# Substitutions in a minibinder against a carbohydrate-binding family 9-like protein

The target is a carbohydrate-binding family 9-like protein from Bacillota.

Target sequence: MTLEEDRTYYLRENVTGAESEKCRFRCRFGKREAEFFFDVTDGDIISPFQEDNEDVWQGDAVEVFLSPDGDLTRYYELEVSPFGVRFWGEIAFSESMRVLKKLPPPFRAEVTRTKDGYAVHIRLPLSALKGFDRSAMKLNAFCLDRRTDGGQDLYALNPTRCDTFHKPQYILKIRTEKVEESL

Starting minibinder sequence: MEKEYEVEIPGEGITMSSTNLEELQEKLDELGIDPDALVKLYVKEGSKTESYEVRAKDDLEEVIER

Predicted starting complex, target first:
Amino acid sequence: MTLEEDRTYYLRENVTGAESEKCRFRCRFGKREAEFFFDVTDGDIISPFQEDNEDVWQGDAVEVFLSPDGDLTRYYELEVSPFGVRFWGEIAFSESMRVLKKLPPPFRAEVTRTKDGYAVHIRLPLSALKGFDRSAMKLNAFCLDRRTDGGQDLYALNPTRCDTFHKPQYILKIRTEKVEESL
Amino acid sequence: MEKEYEVEIPGEGITMSSTNLEELQEKLDELGIDPDALVKLYVKEGSKTESYEVRAKDDLEEVIER
């Protein structure tokens, strides 16, 4: 399965793959920036975080996993809360070990409240992506919806079919179109 | 069932997970962090999780065996 730029996708329930209207996702890779757009329907926003690199994933959040060169042994994880709190980490895999290192977020995030939830616009400089190769890059995208009962609903662009998003084989190749100059 | 070990080092912003405790210990030692730094160790087996607060200098296997 190959992801297309500038195409809107509905995220699916991550365990079952069931269709959902919970979250829409679109991406665009320009000359100097990647942009990610999420539209989330959520009546009960739960996110008690205020500082960069807190464990935003424990509440409502949107996420992108991005391998800049398609190497599935390493990728970046970015997260944004409904209040614009940011998380950025580098993930490295070996046969028996996964290592996450939190780093200062290099991206900007704008969160807008909507009638039915919130929208997130992420702008990530390509210069922050070590080894970036537009022809080889891969990504997956996710949405987390924390319920008031303490549970969490998981949604993914490419479902991992389990209770974790960290299955690198589900990170998708992107078909990119030529960047147009607009003035 | 196979155990999974997780080490969280809040002062460094690092989390490491492995099924191989010896490799996890070696990686922790390689980081060169403050030997007295707080480390949170989680041992996961099936649905059961045990947690420990230790120091970076501690031998993880010895902590678990207590």

All structures and outcomes are computed rather than measured, so every effect on binding is a prediction.

## Trial 1: S18A

S18A is predicted to leave the stability of the complex about the same. In the binder's second strand, S18 hydrogen-bonds to the backbone of target S96 and rests against target M97. Alanine loses the bond but keeps the packing, which suggests that the hydroxyl adds little. The starting sequence remains the working design.

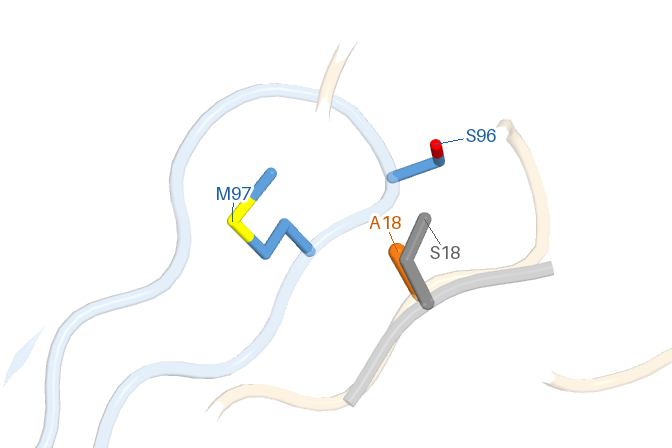
Binder S18A with target S96 and M97, showing the old side chain in gray, the new one in orange and target residues in blue. Here and below, any dashes link polar atoms that lie close in one sampled model; the discussion ignores those that don't recur across predictions.

## Trial 2: I14M+K27R

I14M+K27R has no appreciable effect on predicted stability. Strand position 14 trades its contact with target K101 for one with V99, and binder S17 gains packing against target R98. In the first helix, arginine lies against target M97 as lysine did, plausibly because both have long aliphatic stems. Neither substitution is kept.

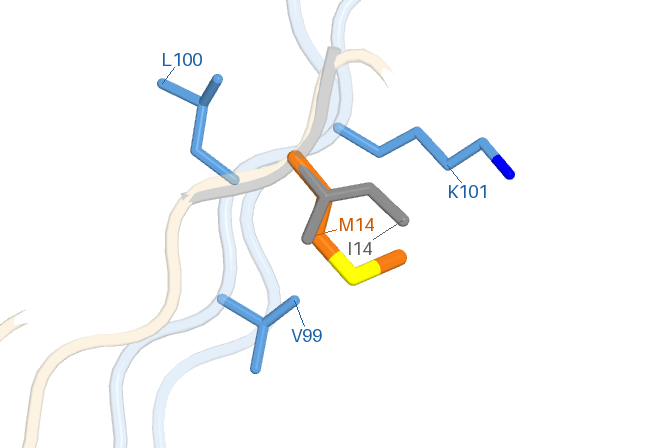
Binder I14M with target V99, L100 and K101.

## Trial 3: E12Q+S17R+T19V

With E12Q+S17R+T19V, the complex is predicted to be about as stable as before. Loop position 12 keeps its backbone hydrogen bond to target K101, and loop position 19 still only grazes target S96. Binder R17 retains the backbone pairing with target R98 and adds packing against it, but brings two positive charges together. These effects may cancel, and the working design is unchanged.

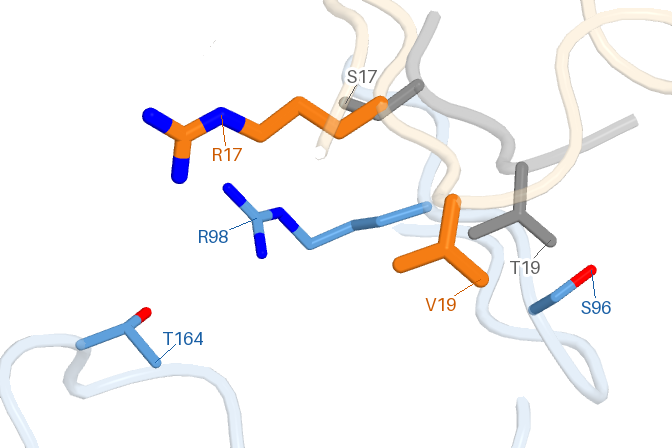
Binder S17R+T19V with target S96, R98 and T164.

## Trial 4: N20Q

N20Q is predicted neither to stabilize nor to destabilize the complex. This binder loop residue makes only marginal contact with target S96, and the longer amide gains nothing further. N20 is retained.

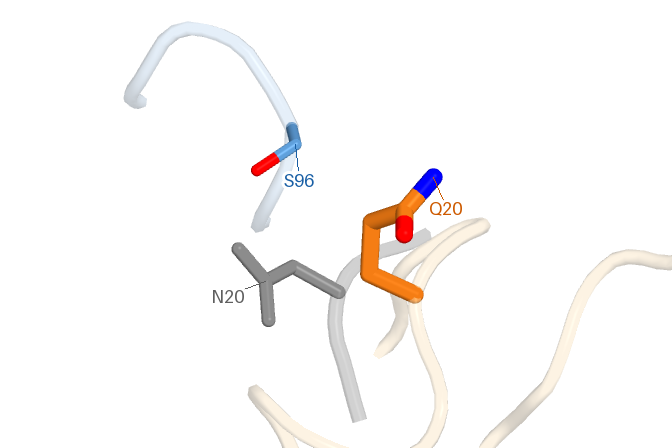
Binder N20Q with target S96.

## Trial 5: I14A+M16K+T19I

I14A+M16K+T19I is predicted to destabilize the complex severely. In the working design, I14 and M16 lie against target K101 and V99, respectively, while T19 skims target S96. The variant cannot be placed reliably on the target, so its contacts are unknown. Shrinking one nonpolar side chain and putting a charge beside target V99 are plausible causes, although no substitution is isolated. All three are discarded.

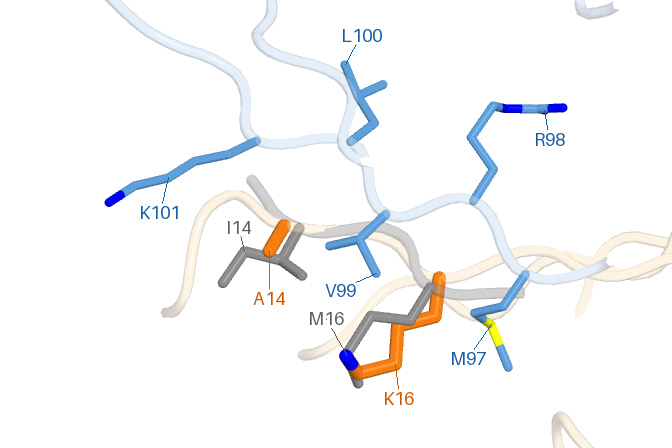
Binder I14A+M16K with target residues M97 through K101.

## Trial 6: I14F+S17M+T19N

I14F+S17M+T19N is predicted to destabilize the complex and is not adopted. The original residues provide packing against target K101, backbone pairing with R98 and a glancing contact with S96, respectively. No dependable arrangement emerges for the variant. A rigid aromatic ring may fit position 14 less well than isoleucine or methionine, but the cause is unresolved.

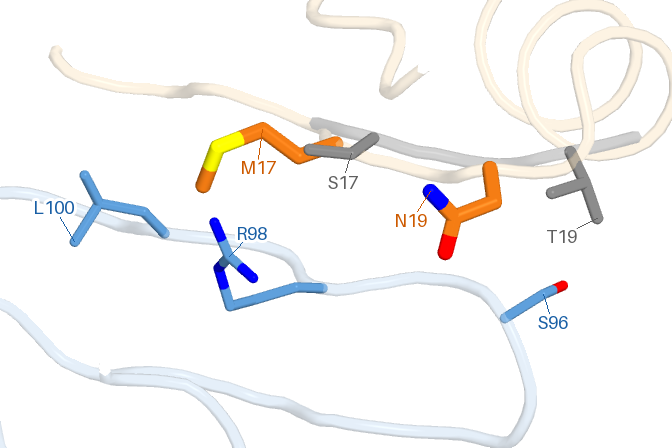
Binder S17M+T19N with target S96, R98 and L100.

## Trial 7: N20G

Predicted stability is essentially unchanged by N20G. Glycine gives up the faint contact with target S96 and forms no persistent replacement. Together with N20Q, this suggests that the binder side chain here matters little. The working design keeps asparagine.

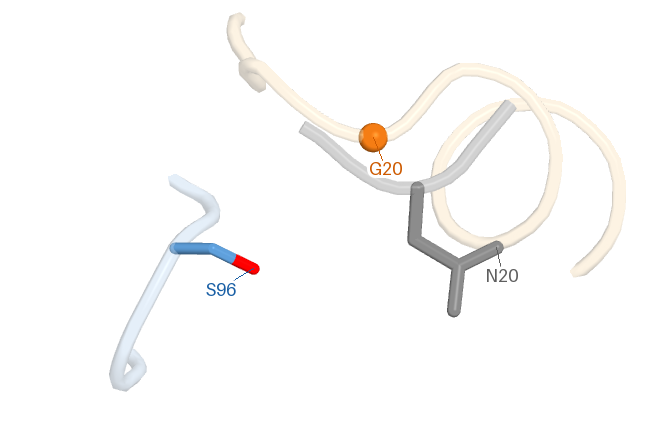
Binder N20G with target S96.

## Trial 8: T15I+S17V

T15I+S17V is predicted to stabilize the complex greatly. Both positions in the binder's second strand keep their backbone hydrogen bonds, 15 with target L100 and 17 with target R98, and V17 adds packing against R98.

Isoleucine and valine are nonpolar, β-branched residues that favor an extended backbone, so they may steady the pairing between the binder and target strands. Unlike the arginine of trial 3, valine also meets R98 without a repelling charge. The individual contributions are not separated, and both substitutions enter the working design.

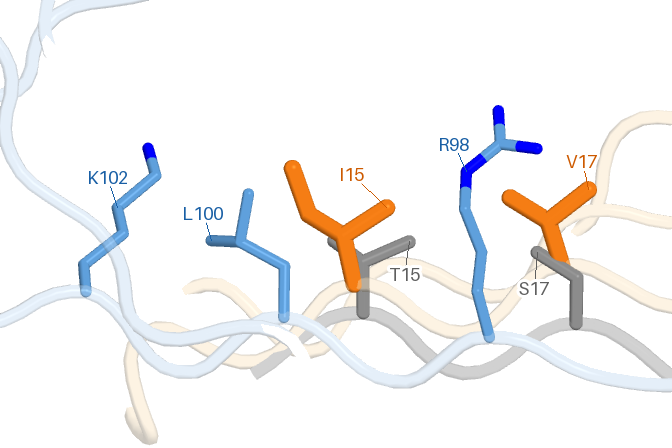
Binder T15I+S17V with target R98, L100 and K102.

## Trial 9: E23L

E23L is predicted to stabilize the complex further. In the binder's first helix, glutamate hydrogen-bonds to target S96 and contacts M97, whereas leucine packs against both. A nonpolar neighbor probably suits the methionine better and avoids the cost of partly burying a carboxylate, outweighing the lost bond. L23 is carried forward.

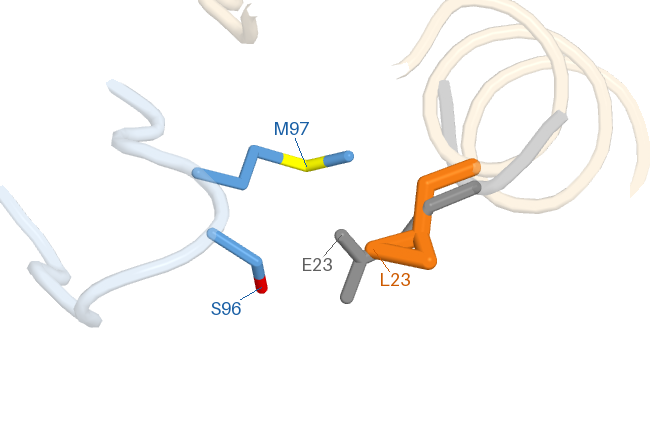
Binder E23L with target S96 and M97.

## Trial 10: M16A+S18T

The pair M16A+S18T is predicted to destabilize the complex. Binder M16 sits against target V99, but alanine only brushes M97, R98 and V99. Binder T18 keeps the serine's contacts and adds a hydrogen bond to target S96. The helix contacts also change, with binder K27 reaching target V99 and binder L24 losing target M97. Lost nonpolar packing probably outweighs the gains, although neither substitution is tested alone. The pair is rejected.

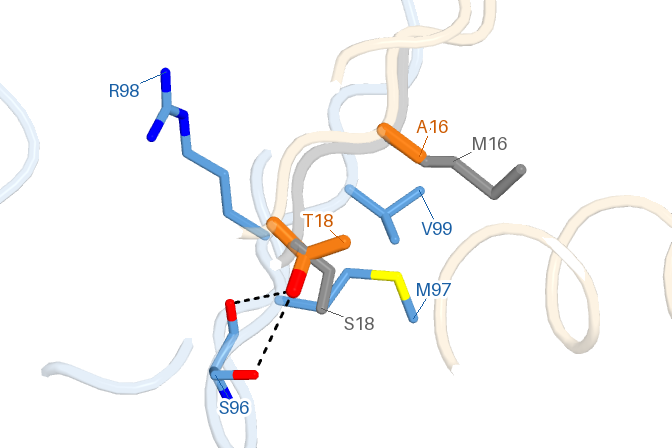
Binder M16A+S18T with target S96, M97, R98 and V99.

## Trial 11: E8D+D29N+E53Y

Together, E8D+D29N+E53Y are predicted to stabilize the complex, and all three join the working design. The contacts do not explain the gain. Position 8, in the binder's first strand, still holds a negative charge near target D55. Positions 29 (first helix) and 53 (fourth strand) have no lasting target contact before or after. The shorter acid or the loss of negative charge elsewhere might contribute.

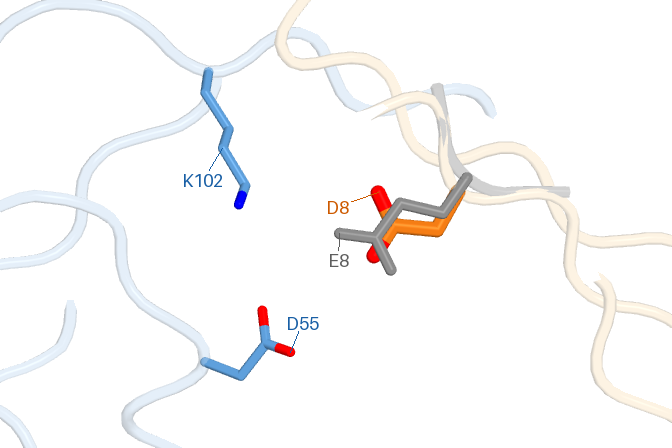
Binder E8D with target D55 and K102.

## Trial 12: E22P

E22P makes little difference to the predicted stability of the complex. Neither residue consistently touches the target. Proline often disrupts helices but may be tolerated this close to the start of the binder's first helix. The substitution is not kept.

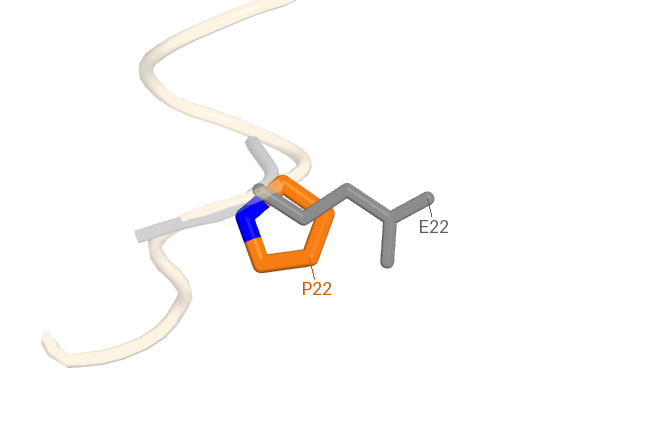
Binder E22P, with no target residue near enough to be drawn.

## Trial 13: I15V+L24S+K27N

I15V+L24S+K27N is predicted to destabilize the complex sharply. In the current working design, I15 packs against target W57 as well as pairing with L100, and helix residues L24 and K27 both cover target M97. The variant has no trustworthy modeled placement. Short polar residues probably leave M97 exposed, and valine may reach W57 less well, but these effects cannot be separated. The working design stands.

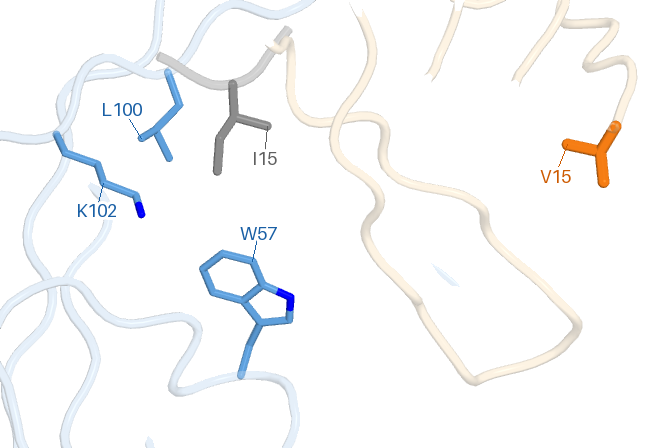
Binder I15V, with the variant overlaid on the earlier design's pose, beside target W57, L100 and K102.

## Trial 14: E12S+G13A+L23M

Introducing E12S+G13A+L23M is predicted to destabilize the complex. Binder position 12 loses its backbone hydrogen bond to target K101, while A13 keeps the strand pairing with target K102. Binder M23 retains contact with target M97 but not S96, and binder I15 shifts its packing from target W57 to K102. Any of these losses could account for the result, and the set is dropped.

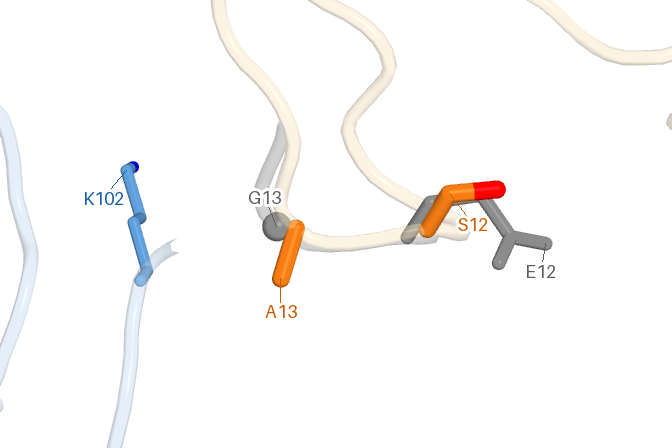
Binder E12S+G13A with target K102.

## Trial 15: Y42R+D59S

Y42R+D59S is predicted to be neutral for the complex. Binder positions 42, in the third strand, and 59, in a loop, make no sustained target contact with either the old or the new side chains. Neither substitution is retained.

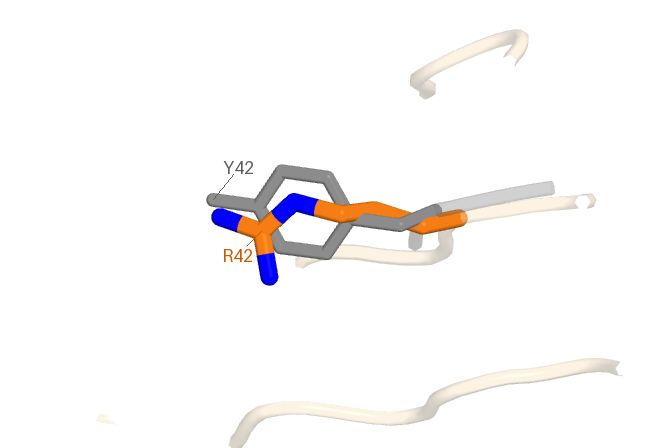
Binder Y42R, with no target residue close enough to be shown.

## Final design

The best design carries E8D+T15I+S17V+E23L+D29N+E53Y. It is predicted to form a much more stable complex than the starting design, and its interface is modeled with confidence.

Final sequence: MEKEYEVDIPGEGIIMVSTNLELLQEKLNELGIDPDALVKLYVKEGSKTESYYVRAKDDLEEVIER

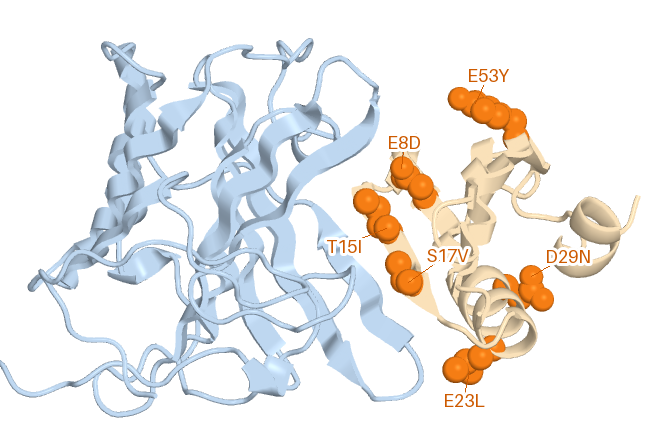
The whole final complex, with the target in pale blue, the binder in pale orange and side chains that differ from the start as orange spheres.

## What the predictions favor

The predictions favor a binder strand that pairs with the target's strand, with backbone hydrogen bonds from binder positions 13, 15 and 17 to target K102, L100 and R98. Nonpolar β-branched side chains at 15 and 17, introduced together, give the largest predicted gain and pack against target W57 and R98. Sizeable aliphatic residues appear to suit binder positions 14 and 16, beside target K101 and V99.

The other main contact is target M97, surrounded by binder S18, L23, L24 and K27. Leucine is favored over glutamate at 23, even at the cost of a hydrogen bond. A small residue suffices at 18, position 24 appears to need nonpolar bulk, and either lysine or arginine serves at 27.

The predictions disfavor combinations that shrink the packing residues at binder positions 14, 16, 24 and 27 or make the nonpolar ones polar. The combinations containing F14, or S12 with A13, also fare poorly, though no single substitution can be blamed. Changes tried at binder positions 20, 22, 42 and 59 make little predicted difference.